# A minibinder against 5-carboxymethyl-2-hydroxymuconate isomerase

A phenylalanine, flanked by leucine and valine in a short loop, is the landmark of this site on 5-carboxymethyl-2-hydroxymuconate isomerase. The helices around it mix alanines and threonines with larger, sometimes charged, side chains.

Target sequence: MPHFVIDCSENVIRLKSADDIMQEIYHTALATTLFVPTDIKVRIHPFSYYNNGNSSDDFIHVFAYILEGRNNDQKAGLSKAIVSKLNEILPEVPIISINIMDFEKASYVNKAMV

Starting binder, 74 residues: SPYEGLTYAQLLERVGQIGWRLRQALEEGSPEAEALLRELRAAKPALNKSRDRIPRRFLQELIDEAEAAIAARQ

The predicted pose of the binder on its target:
């Protein structure tokens, strides 16, 4: 039940539309074959106000929340693929990063489970 | 070809779904893994038409992993 939450500077979605960025992330996550396609959720939050080491440099950061059970190689492959894709489509953005956080199975619940 | 006439988005959707099922079949030791692997191999020509290297790399990695796992069963 993966969630990909994209934080970025507002200028990023002027360089490439929010819909295009979200679709590229969706397709990259899909390509890993780690997730049921219909479970992949992507959303983007542009920031008007931010400070990056006392600069206004453009940035993208992806928080990837995934259910536990993948190994470190699978997670690293996902991380590298997403950053590589973002660098390919937005090469002018100097700050691109991702982290992956596991959801515990025991405490994760969705609507279908109740 | 079961992939003929698909848009790129539809191709990625189909390949992703089959690939996820193949990973499950490999973990379970299911005989379905060989049929799923054949379906994925058949996607390579269609996927190779794209300049997008990321899904091609993941597809090849999964094919290699599946071939090794299936060979190890014998």
């Amino acid at each position: 039940m993966p969630h990909f939450v994209i934080d970025c500077s507002e200028n990023v979605i002027r360089l490439k539309s929010a819909d295009d960025i979200m679709q590229e992330i969706y397709h990259t996550a899909l390509a890993t074959t780690l997730f049921v396609p219909t479970d992949i959720k992507v959303r983007i939050h542009p920031f008007s106000y931010y400070n990056n080491g006392n600069s206004s440099d453009d940035f993208i950061h992806v928080f990837a929340y995934i259910l536990e059970g993948r190994n470190n190689d699978q997670k690293a492959g996902l991380s590298k693929a997403i950053v590589s894709k973002l660098n390919e489509i937005l090469p002018e953005v100097p700050i691109i990063s991702i982290n992956i956080m596991d959801f515990e199975k025991a405490s994760y619940v969705n609507k279908a489970m109740v | 070809s079961p992939y003929e006439g698909l848009t790129y988005a539809q191709l990625l959707e189909r390949v992703g779904q089959i690939g996820w099922r193949l990973r499950q079949a490999l973990e379970e030791g299911s005989p379905e893994a060989e049929a799923l692997l054949r379906e994925l191999r058949a996607a390579k020509p269609a996927l190779n038409k794209s300049r997008d290297r990321i899904p091609r790399r993941f597809l090849q990695e999964l094919i290699d992993e599946a071939e090794a796992a299936i060979a190890a069963r014998q």

Nothing here has been measured; both the structures and the effects on binding are computed. Every mutation is in the binder, and each design is built on and compared with the best so far, the incumbent.

## Helix 3 beside target A31

P to V at position 55 is a predicted step back from the starting design. Binder P55, in helix 3, only grazes target A31, whereas valine packs against it. The closer contact does not explain the loss.

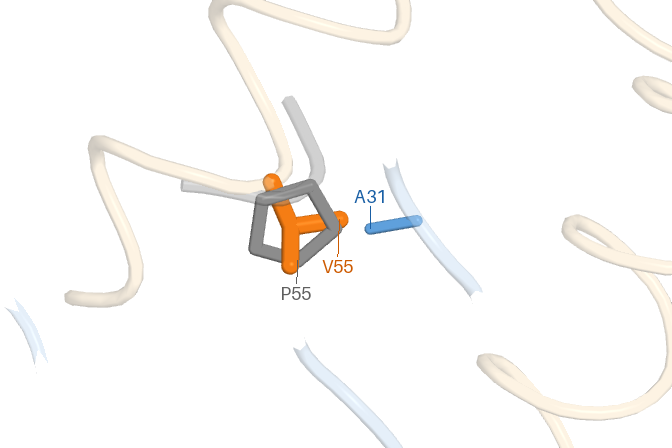
P to V at position 55 beside target A31, with the old side chain gray, the new one orange and the target blue. The close-ups each come from a single predicted structure, whose polar contacts are dashed; the discussion ignores those that don't recur across predictions.

## The target loop and its neighbouring helices

According to the structural model, W to M at position 20 with R to E at position 23 greatly decreases binding. In the incumbent's helix 1, W20 rests on target F35 and V36, while R23 hydrogen-bonds to target T33 and lies against L34. With the ring gone and the charge reversed, the binder cannot be placed reliably, and either mutation could be responsible.

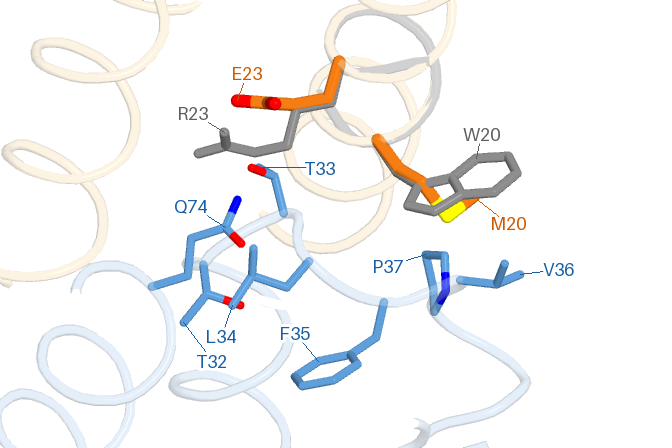
W to M at position 20 and R to E at position 23, overlaid on the earlier pose, with target T32 through P37 and Q74.

With Q to K at position 10 and L to I at position 59, predicted binding improves. Neither residue at position 10 holds a steady target contact. Isoleucine 59 brushes target A31 and T33, where leucine has no lasting contact, and binder E13 loses its hydrogen bond to target Y26. These changes hardly explain the gain, but both mutations enter the incumbent.

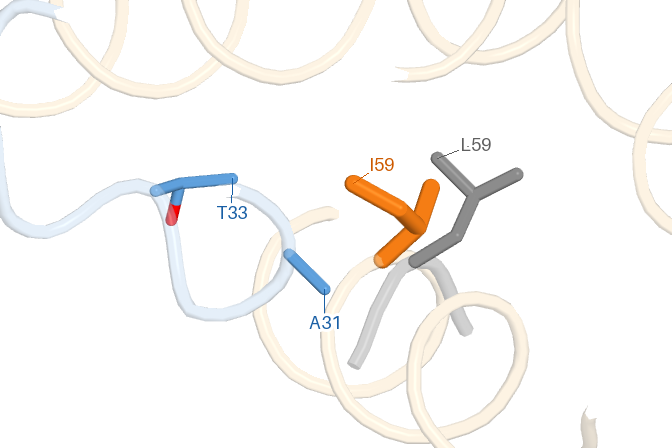
L to I at position 59, with target A31 and T33.

W to M at position 20 with F to H at position 58 is expected to weaken binding severely. Binder F58 lies across target A31, T32, G77 and A81, small residues that may suit a polar histidine poorly. No dependable pose emerges, though, and the tryptophan is again missing, so the cause is unresolved.

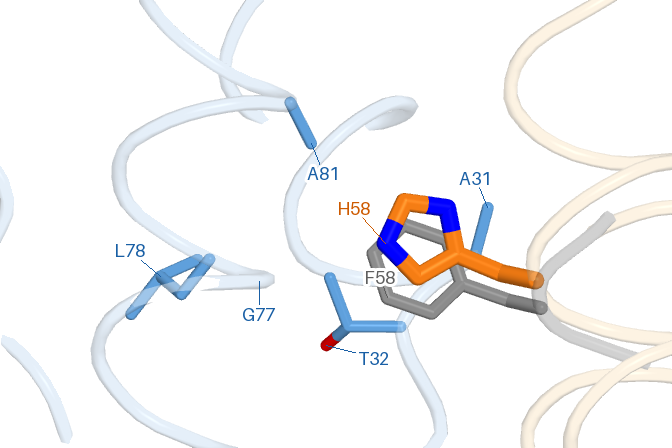
F to H at position 58, with target A31, T32, G77, L78 and A81.

## Helix 1, from target H27 to the loop

L to F at position 12 with W to L at position 20 is a large predicted regression. The pair alters two packing points, binder L12 on target H27 and binder W20 on target F35 and V36, and leaves no trustworthy complex to inspect.

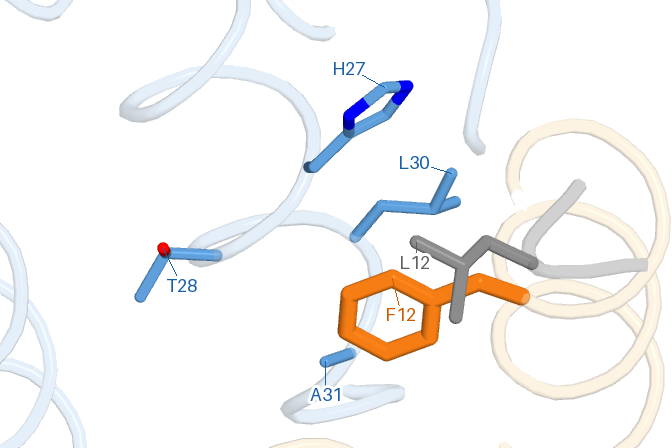
L to F at position 12, overlaid on the earlier pose, with target H27, T28, L30 and A31.

In the model, A to L at position 9 with L to M at position 12 sharply decreases binding. Leucine 9 packs against target H27, which alanine only skims, while methionine 12 trades H27 for target L30. Covering that histidine from another position is apparently not enough.

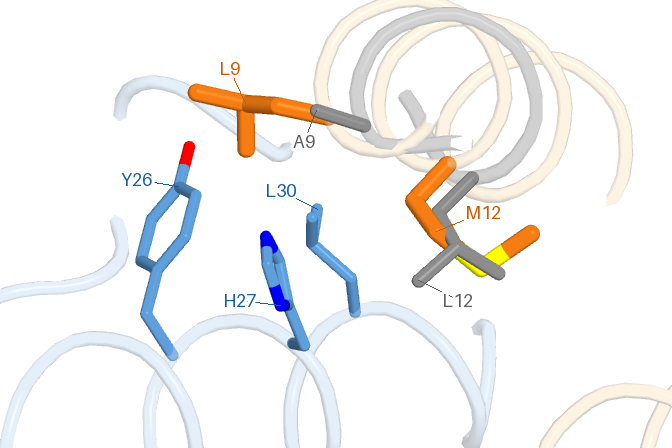
L to M at position 12 and A to L at position 9, with target Y26, H27 and L30.

With L to Q at position 12 and R to T at position 23, predicted binding deteriorates badly. Glutamine keeps leucine's contact with target H27, so the clearer change is at position 23. The incumbent's arginine hydrogen-bonds to target T33 and to the backbone of T32 and T33, and leans on L34; threonine scarcely reaches T33.

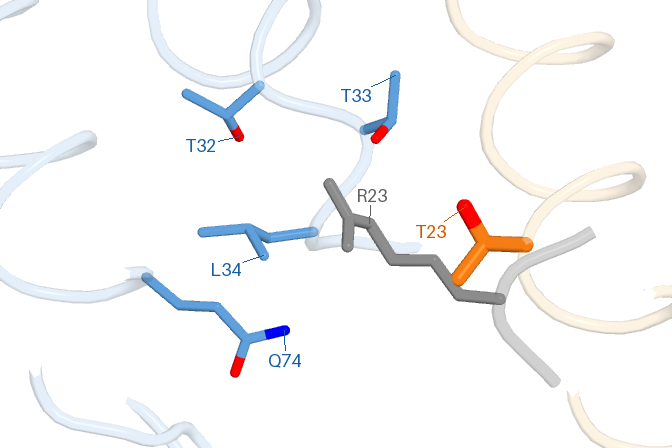
R to T at position 23, with target T32, T33, L34 and Q74.

R to A at position 23, alone, is expected to weaken binding greatly. The hydrogen bonds and the packing against target L34 vanish, leaving a faint touch on T33. Backbone carbonyls are often free where a helix ends, as the target's does here, and arginine probably has the reach and the donors to satisfy them.

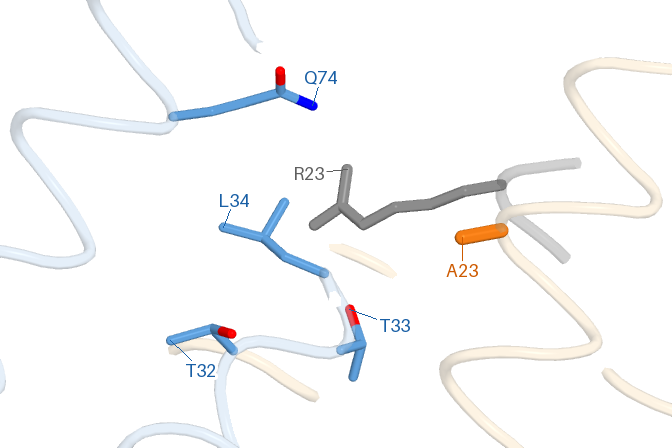
R to A at position 23, with target T32, T33, L34 and Q74.

## The patch between target A31 and A81

F to L at position 58 is a predicted improvement and joins the incumbent. Leucine keeps target A31, T32 and A81 but gives up G77. Elsewhere, binder I54 gains packing against target S84, and binder D52 comes near the like-charged target E24. The smaller hydrophobic side chain may let helix 3 settle more comfortably.

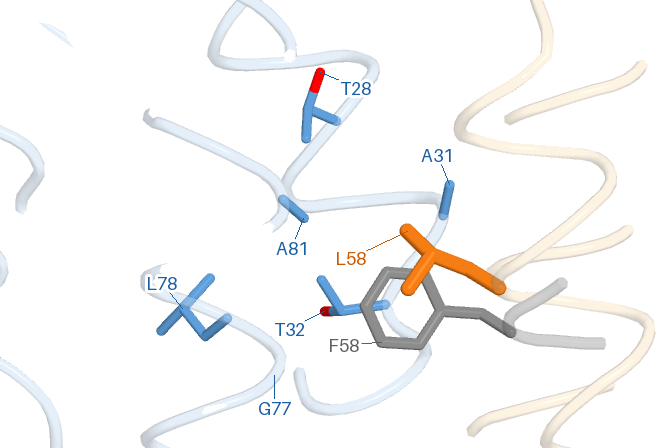
F to L at position 58, with target T28, A31, T32, G77, L78 and A81.

## Polar contacts at target T33 and K85

According to the model, R to K at position 23 with D to K at position 52 greatly decreases binding. Binder D52, in a loop, sits near target E24 and E88, which might favor a lysine, but it also forms a salt bridge with target K85. The pair removes both that bridge's acid and the hydrogen-bonding arginine, and without a reliable pose their effects cannot be traced.

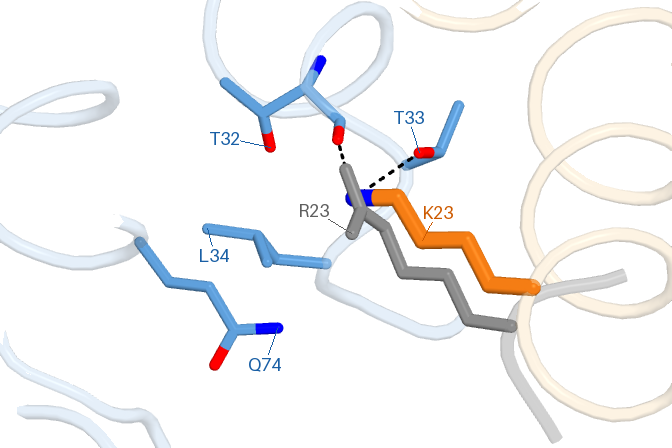
R to K at position 23, with target T32, T33, L34 and Q74.

With R to T at position 23 by itself, predicted binding falls far below the incumbent's. Threonine just grazes target T33 and Q74 and makes none of arginine's hydrogen bonds. A hydroxyl on so short a side chain seems to be no substitute.

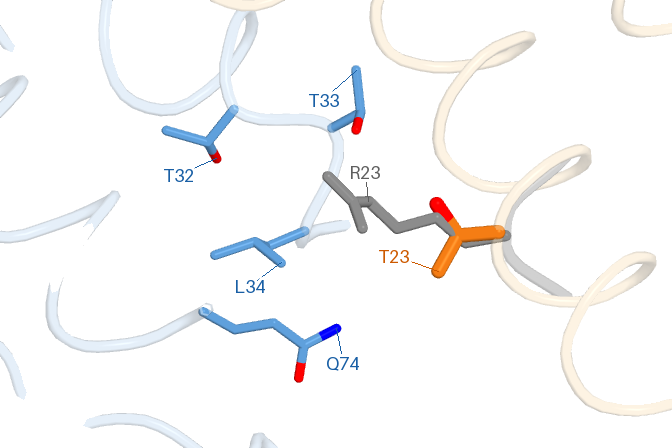
R to T at position 23, beside target T32, T33, L34 and Q74.

Q to Y at position 17 with R to K at position 23 is expected to weaken binding, though less drastically. Tyrosine packs against target P37, as glutamine does. Lysine keeps hydrogen bonds to target T33 and the T32 backbone, but loses the T33 backbone bond and the L34 contact. It looks like a partial stand-in for arginine, although tyrosine's share in the result is unknown.

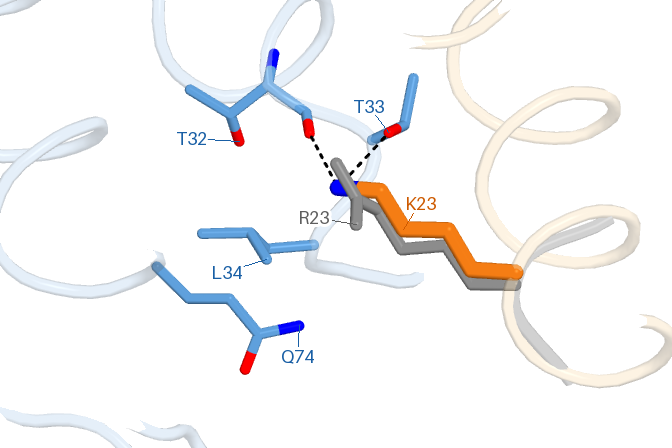
R to K at position 23, beside target T32, T33, L34 and Q74.

## Around target H27

L to F at position 12, now alone, is a large predicted regression. Leucine rests against target H27, whereas phenylalanine yields no credible pose, perhaps because its rigid ring does not fit. The earlier design pairing it with leucine 20 therefore says little about position 20.

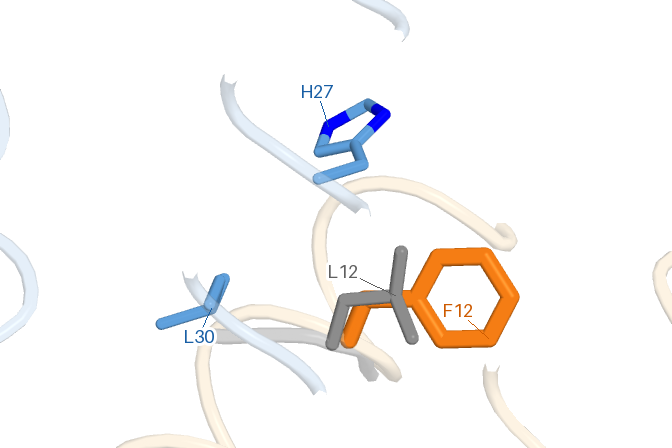
L to F at position 12, with target H27 and L30.

In the model, L to K at position 12 with L to E at position 62 sharply decreases binding. The two leucines pack against target H27 and T33 respectively, and with both replaced the binder's placement is uncertain. Partly burying charges is a plausible cost at either position.

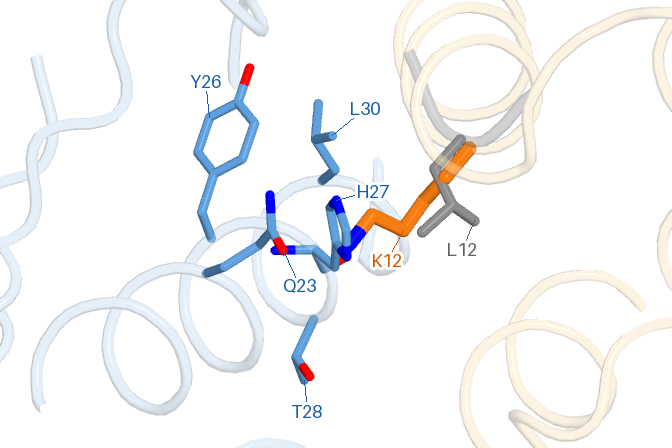
L to K at position 12, overlaid on the earlier pose, with target Q23, Y26, H27, T28 and L30.

With L to M at position 12 and R to Q at position 23, predicted binding deteriorates severely. Methionine extends from target H27 to L30 and A31, while binder Y8 and I59 gain packing on target H27 and A31 respectively. Glutamine, however, only brushes target T33, L34 and Q74. The added packing apparently cannot repay the lost hydrogen bonds.

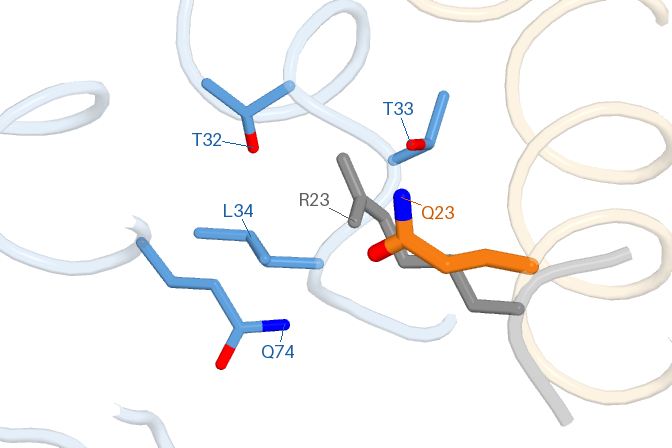
R to Q at position 23, with target T32, T33, L34 and Q74.

## Along target L34 to T38

E to F at position 13 with W to Y at position 20 is expected to improve binding, and both are kept. Glutamate 13 makes only glancing contact with target Y26, L30 and P37, whereas phenylalanine packs against P37 and T38. Tyrosine 20 retains target F35 and V36 and adds L34. Both rings plausibly suit this largely nonpolar stretch, and neither can be credited alone.

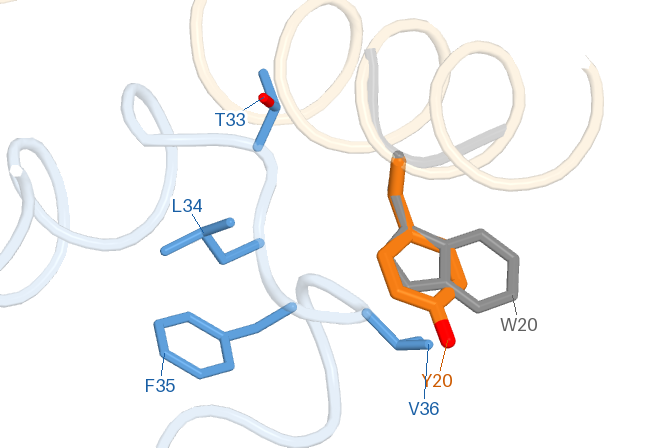
W to Y at position 20, with target T33, L34, F35 and V36.

## The whole interface

This last design is the best overall, with predicted binding far better than at the start. It carries K10, F13, Y20, L58 and I59.

Final binder: SPYEGLTYAKLLFRVGQIGYRLRQALEEGSPEAEALLRELRAAKPALNKSRDRIPRRLIQELIDEAEAAIAARQ

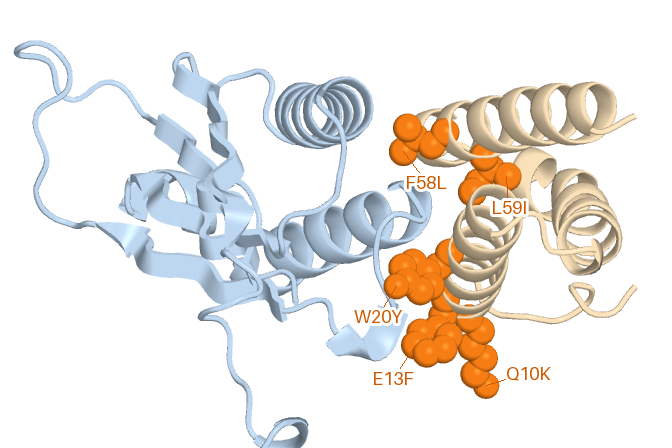
The final complex, with the target pale blue, the binder pale orange and side chains that differ from the start as orange spheres.

The predictions most clearly favor arginine at binder position 23, hydrogen-bonding to target T32 and T33 where helix turns into loop. Along the rest of helix 1, they favor leucine at 12 against target H27 and, as a pair, phenylalanine at 13 and tyrosine at 20 over target L34 to T38.

On helix 3, they prefer leucine to phenylalanine at 58, between target A31 and A81, and proline to valine at 55. The favored design also keeps binder I54 on target S84 and K85, binder L62 on target T33, and the salt bridge from binder D52 to target K85, though none is tested alone.

The predictions argue against short side chains at position 23 and phenylalanine at 12. Less certainly, since the evidence comes from paired mutations, they disfavor other replacements at 12 and 23, a nonaromatic residue at 20, lysine at 52, histidine at 58 and glutamate at 62.